Scientist: The target is vinculin from Protostomia: MDVIKAAQEISDAGAKLNSLAKQIGDESVESETKKDLFAYLQRITLYCQQLNITSRVKADVQQVGNELVVSGLESAMSLIQTARNLLNAVVLTVKAAYIASTKVFFCTIYLTKPKYYEILLKI

The starting minibinder is: EEEEESSSRSKILKELFSTARELLKAVDKIIDGFDDLVGDPGEKFREVVRSWEKEIDGLQRKVEALEQ

The structures and effects we discuss come from a prediction model, and real binding may differ.

What happens when binder Glu55 is mutated to Leu?

Colleague: Predicted binding is about the same, so the parent sequence stays. This second-helix glutamate forms a salt bridge with target Lys113 and rests against Tyr116, whereas leucine only grazes target Lys95. That salt bridge seems dispensable.

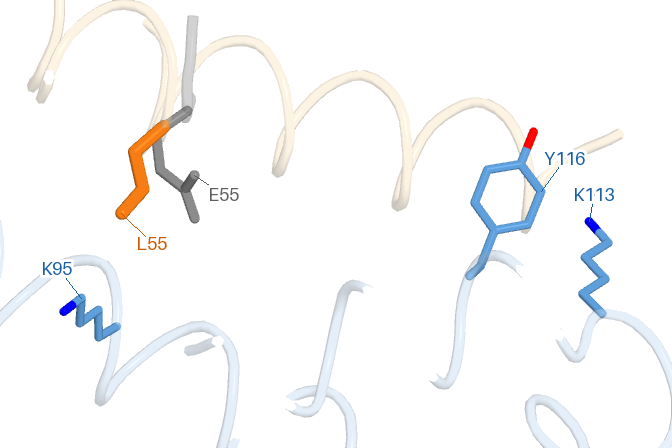
Binder Glu55 to Leu near target Lys95, Lys113 and Tyr116, with the old side chain gray, the new one orange and target residues blue. Here and below, any dashes link polar atoms that lie close in one sampled model; only those that persist from model to model count as bonds in the text.

Scientist: And Leu23 to Tyr, in the binder's first helix?

Colleague: Predicted binding is far weaker, and leucine stays. It sits among target Ile10, Ala13, Leu86 and Val90. Tyrosine hydrogen-bonds to the target backbone at Ala83 and Leu87, but loses Ala13, and other first-helix contacts slip. This nonpolar site probably struggles to fit a large ring with a polar tip.

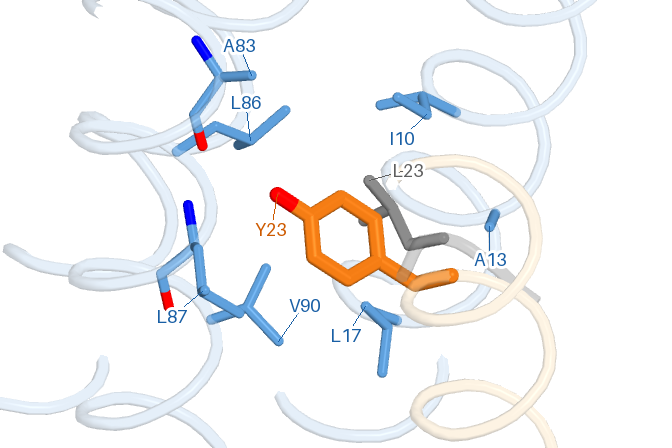
Leu23 to Tyr among target Ile10, Ala13, Leu86, Leu87 and Val90.

Scientist: What about Lys14 to Arg, Val48 to Ala and Trp52 to Gln together?

Colleague: They leave predicted binding essentially unchanged and are not kept. Binder position 14 has no stable contact either way, and Ala48 loses valine's contact with target Ile123. Gln52 keeps target Val91 and trades Leu120 for Leu87, suggesting that a large ring is optional here.

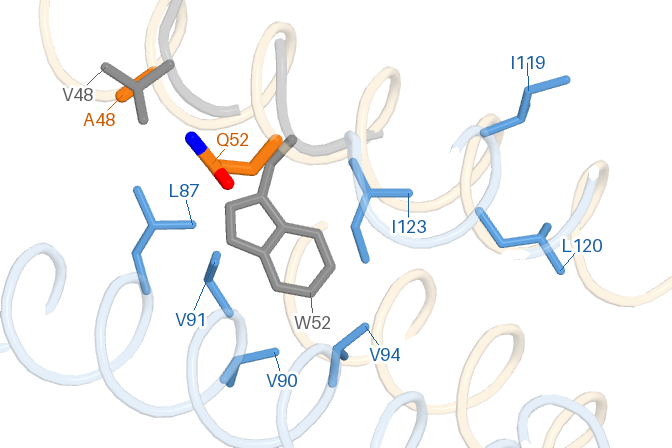
Trp52 to Gln and Val48 to Ala near target Leu87, Val91, Leu120 and Ile123.

Scientist: How do Leu13 to Ala, Ala26 to Ile and Lys29 to Val fare?

Colleague: This variant has weaker predicted binding and is dropped. Binder Leu13 fits among target Ile24, Ala97, Tyr98 and Ser101, while alanine scarcely reaches Ile24. Ile26 adds target Ala6, but Val29 gives up a salt bridge to target Glu9. Either loss could matter, and the variant cannot separate them.

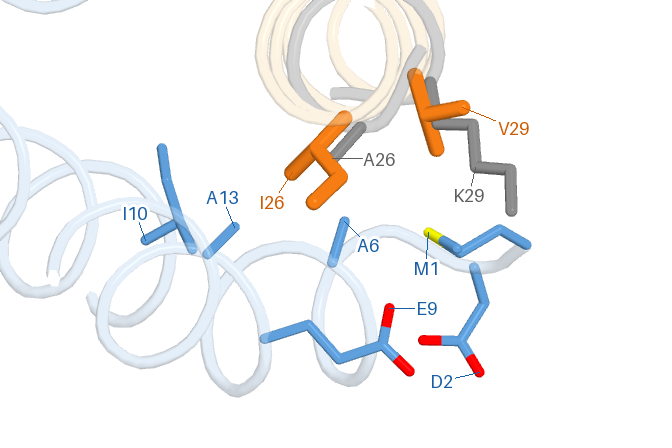
Ala26 to Ile and Lys29 to Val beside target Met1, Ala6, Glu9 and Ile10.

Scientist: Binder Lys44 to Trp?

Colleague: Predicted binding weakens, so lysine stays. From the second helix it just brushes target Ile123, and tryptophan finds no lasting partner. The binder's loop residue Phe34 loses target Ser55 and Gln62, but the local contacts don't explain why.

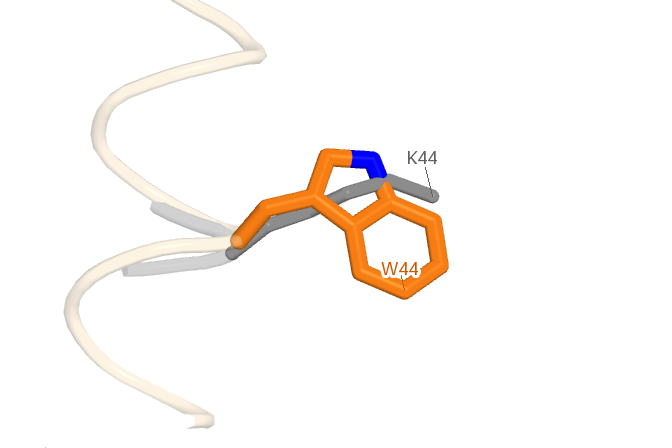
Lys44 to Trp, with no target residue close enough to be drawn.

Scientist: What does Leu66 to Lys do, near the binder's C-terminus?

Colleague: There is little change in predicted binding, and the parent sequence stands. Leucine skims target Thr102, and lysine skims both that and Tyr98. Such a peripheral position can probably leave a charge in water.

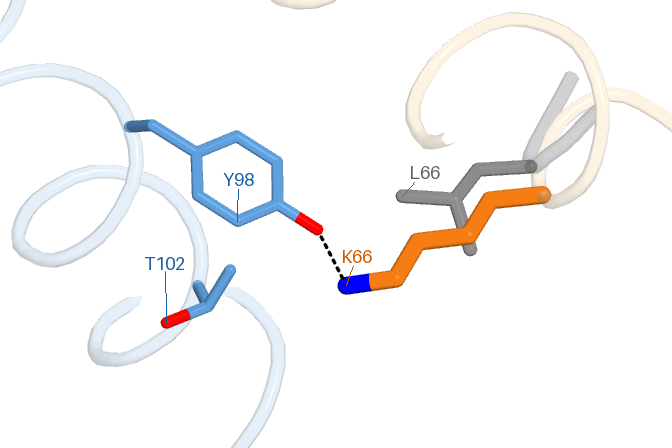
Leu66 to Lys beside target Tyr98 and Thr102.

Scientist: And binder Leu13 to Phe?

Colleague: Binding is predicted to be weaker, so it is set aside. Phenylalanine meets the same target residues as leucine: Ile24, Ala97, Tyr98 and Ser101. Binder Ile12 loses target Leu20, though, so the rigid ring may nudge the helix out of place.

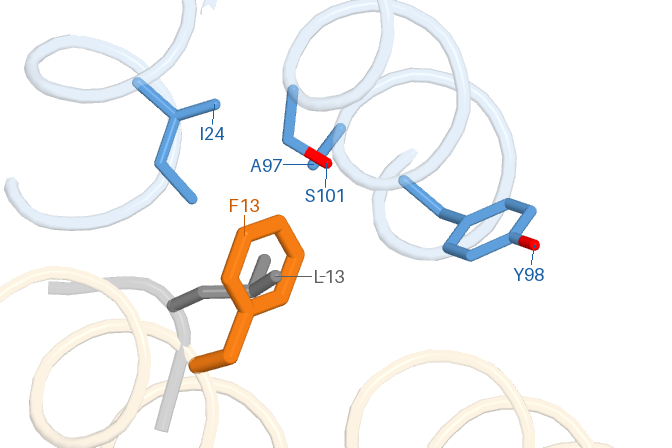
Leu13 to Phe among target Ile24, Ala97, Tyr98 and Ser101.

Scientist: What about Phe45 to Tyr, in the binder's second helix?

Colleague: The result is weaker predicted binding, and phenylalanine remains. It lies against target Ala83, Arg84, Leu87 and Ile123. Tyrosine hydrogen-bonds to the backbone of Ala83 and Arg84 but loses Ile123. Those bonds may not repay the cost of taking a hydroxyl out of water.

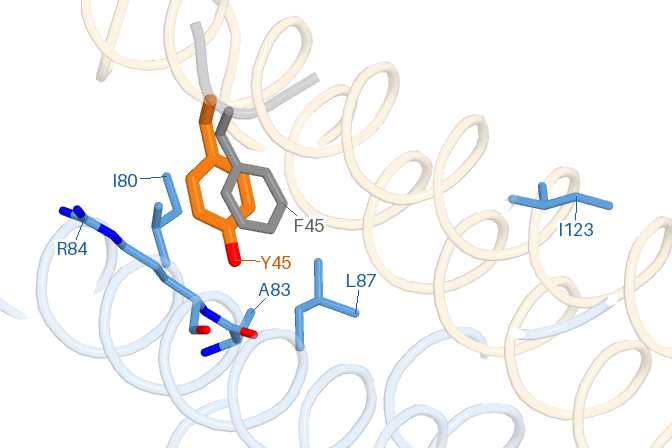
Phe45 to Tyr near target Ala83, Arg84, Leu87 and Ile123.

Scientist: Binder Leu66 to Met?

Colleague: Predicted binding is stronger, and this becomes the parent sequence. Leucine grazes target Thr102, while methionine lightly touches Tyr98 too. Lysine did the same without benefit, so contacts alone don't explain the gain. A flexible, uncharged chain may suit this edge.

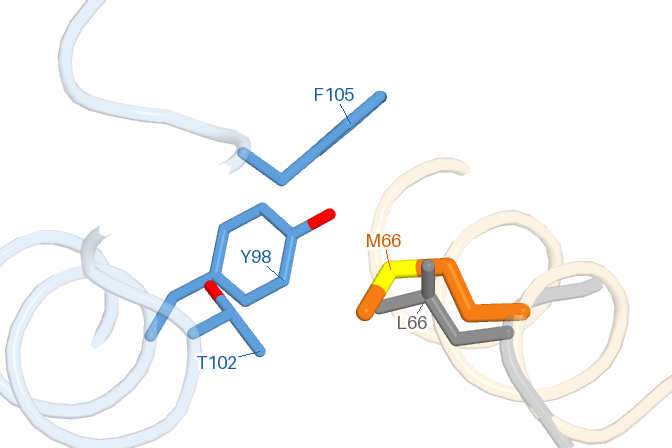
Leu66 to Met near target Tyr98, Thr102 and Phe105.

Scientist: What comes of Arg9 to Met, Phe17 to Lys and Glu55 to Leu?

Colleague: Predicted binding is far weaker, and the variant is discarded. In the parent sequence, Arg9 brushes target Glu27, Phe17 covers target Val94 and Tyr98, and Glu55 has no stable partner. The variant cannot be placed reliably, so its contacts are unknown. Leu55 was tolerated earlier, and a charge facing nonpolar Val94 is a plausible but unisolated cause.

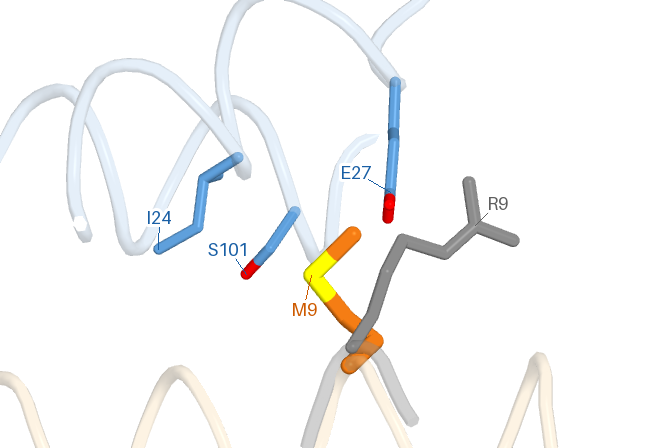
Arg9 to Met with target Ile24, Glu27 and Ser101.

Scientist: And Glu2 to Ser, Leu16 to Ile and Ala26 to Leu?

Colleague: Together they strengthen predicted binding and enter the parent sequence. Binder position 2 makes no stable contact before or after. Ile16 keeps target Leu17, Leu20, Ala21 and Val94 but loses Ala97. Leu26 meets target Glu9 and Ile10 as alanine did, perhaps covering them more fully. No single mutation can take the credit.

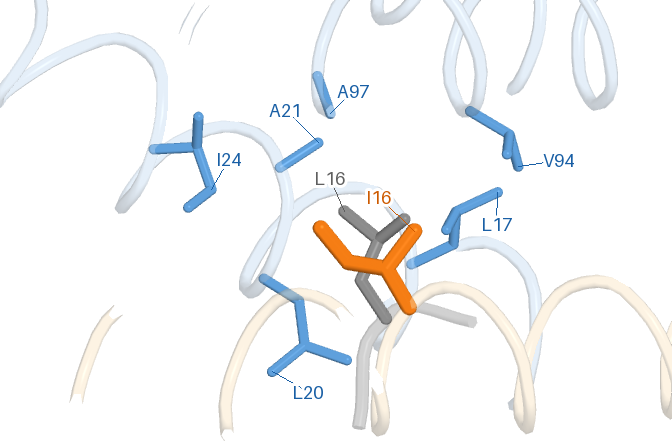
Leu16 to Ile among target Leu17, Leu20, Ala21, Val94 and Ala97.

Scientist: How about Glu1 to Val, Glu15 to Gly and Lys62 to Phe?

Colleague: Predicted binding becomes much weaker, so none is kept. Binder position 1 loses a faint contact with target Val104. Phe62 extends from target Tyr98 to Tyr116, Ile119 and Leu120, but Gly15 loses a salt bridge to target Lys16 and most contact with Leu20. Glycine also tends to destabilize helices, which may outweigh the added packing.

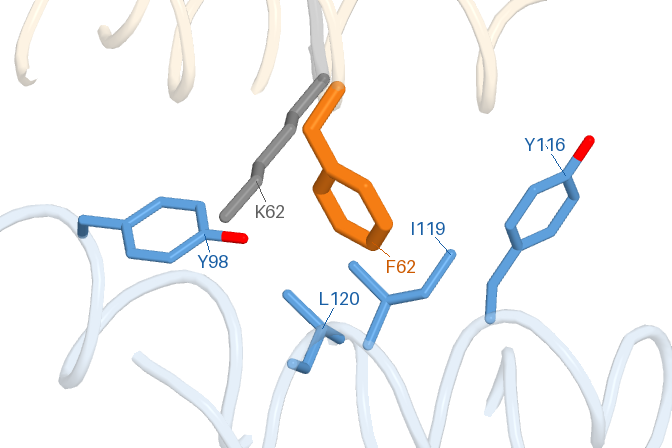
Lys62 to Phe beside target Tyr98, Tyr116, Ile119 and Leu120.

Scientist: Lys29 to Ser, Leu37 to Ile and Glu55 to Phe?

Colleague: Predicted binding holds roughly level, and the parent sequence is retained. Binder position 29 makes only glancing contact either way. In the loop, position 37 moves from target Lys58 and Ile80 to Leu73. Phe55 replaces a salt bridge to target Lys95 with packing against that lysine and Val91. These may be even trades.

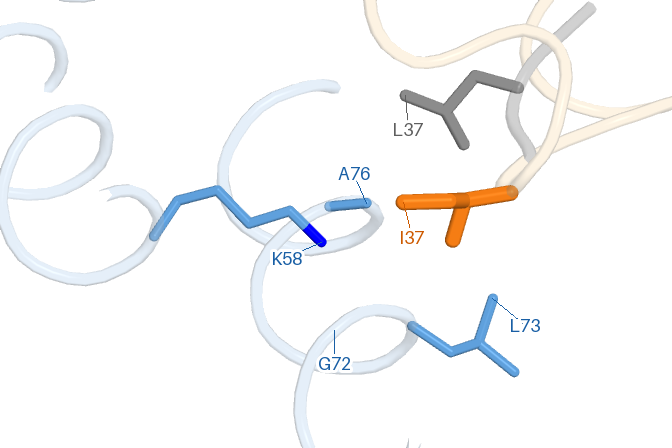
Leu37 to Ile near target Lys58, Gly72, Leu73 and Ala76, with the old binder laid onto the new pose.

Scientist: What about Pro41 to Ala, early in the binder's second helix?

Colleague: It makes no clear difference to predicted binding, so proline stays. Proline grazes target Ile80 and alanine grazes Met77, so neither appears to contribute much.

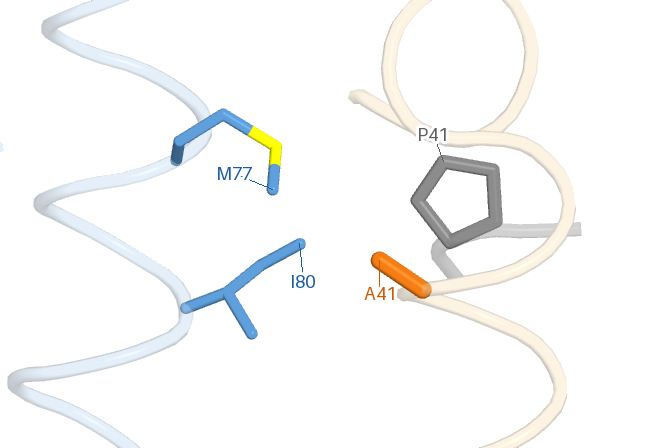
Pro41 to Ala near target Met77 and Ile80.

Scientist: And binder Leu24 to Met?

Colleague: That gives stronger predicted binding and is carried forward. Both side chains rest on target Leu87, but binder Ile31 now reaches target Ile80, and binder Pro41 settles against target Met77. Methionine's flexibility may let the helices seat more closely.

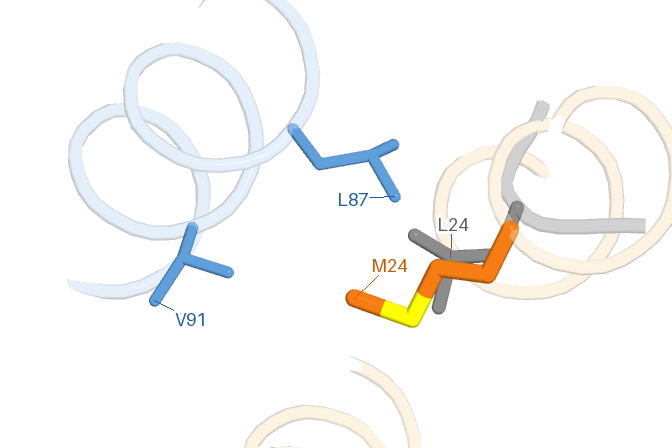
Leu24 to Met beside target Leu87 and Val91.

Scientist: What happens with Leu23 to Phe, Val27 to Glu and Leu59 to Phe?

Colleague: Predicted binding is weaker, and the parent sequence stays. Binder Phe23 adds target Cys48 and Leu86, and Phe59 adds target Val94 to Tyr98. Glu27 keeps target Leu87 and hydrogen-bonds to its backbone, but brings a charge among leucines. Binder Trp52 loses target Leu87 and Asn88. Crowding or the charge could be responsible.

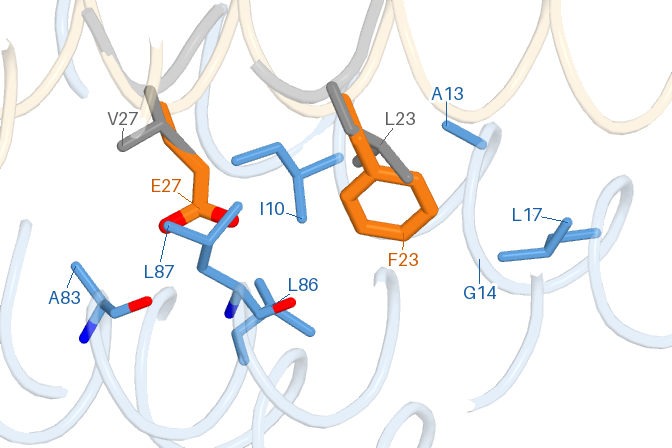
Leu23 to Phe and Val27 to Glu near target Ile10, Leu17, Leu86 and Leu87.

Scientist: Leu13 to Met, Ile30 to Leu and Gly33 to Pro?

Colleague: Binding is predicted to be stronger, making this the new parent sequence. Binder Met13 keeps target Ala97 and Tyr98 and regains Ile24 and Ser101, perhaps bending where phenylalanine could not. Leu30 keeps isoleucine's partners, including target Ile10, Leu51 and Leu79. Pro33 reaches target Val3, where glycine had no stable contact, and may stiffen the loop. Their separate effects are unknown.

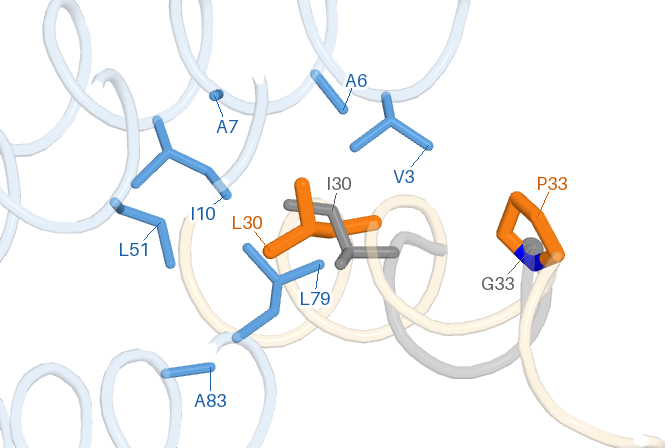
Ile30 to Leu and Gly33 to Pro near target Val3, Ile10, Leu51 and Leu79.

Scientist: And binder Leu59 to Thr?

Colleague: Predicted binding hardly moves, so leucine is kept. Threonine retains target Tyr98 and lets go of Lys95, a contact that seems to matter little.

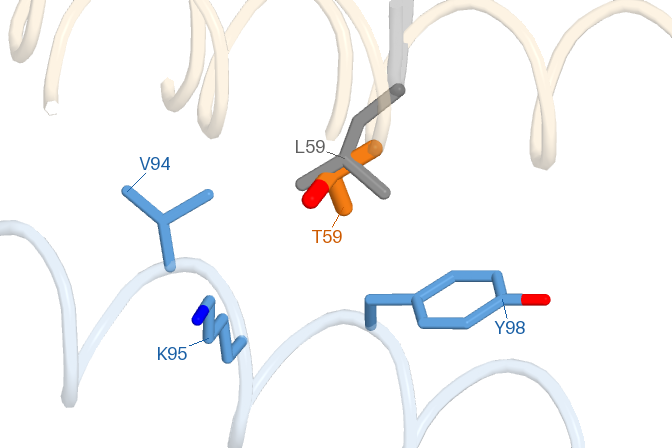
Leu59 to Thr beside target Val94, Lys95 and Tyr98.

Scientist: Which design comes out best overall?

Colleague: The one carrying Ser2, Met13, Ile16, Met24, Leu26, Leu30, Pro33 and Met66. Its interface is confidently modelled, and its predicted binding is far stronger than at the start.

Its sequence is: ESEEESSSRSKIMKEIFSTARELMKLVDKLIDPFDDLVGDPGEKFREVVRSWEKEIDGLQRKVEAMEQ

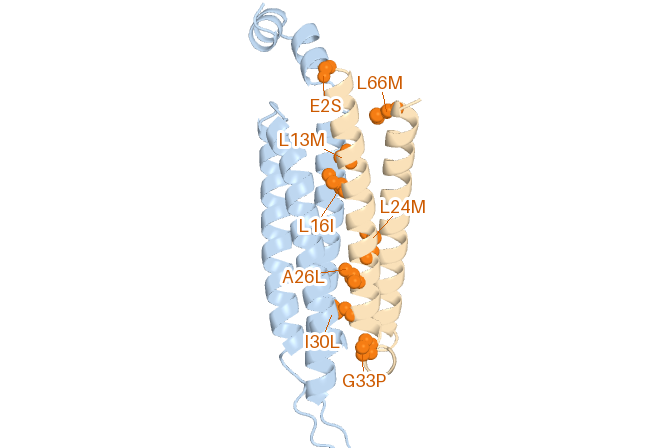
The final complex, with the target pale blue, the binder pale orange and side chains that differ from the start as orange spheres.

Scientist: So what does this target want from a binder?

Colleague: The predictions favor medium-sized nonpolar side chains along the binder's first helix. Met13 and Ile16 cover the patch around target Leu20, Ile24 and Ala97, and Phe17 meets target Val94. Leu23, Leu26 and Leu30 surround target Ile10, while Met24 and Val27 meet target Leu87. The binder's loop adds Pro33 and Phe34 against target Val3, and its second helix contributes Phe45 against target Ala83 and Arg84.

Methionine is favored at binder positions 24 and 66, each tested alone, while positions 41, 55 and 59 tolerate some change. Salt bridges can sit at the rim, as binder Arg9 and Lys29 do with target Glu27 and Glu9.

The predictions argue against aromatic rings at binder positions 13 and 23, tryptophan at 44 and tyrosine at 45, even where new hydrogen bonds form. Less certainly, since these came with other mutations, they disfavor charges at 17 and 27, alanine at 13 and glycine at 15.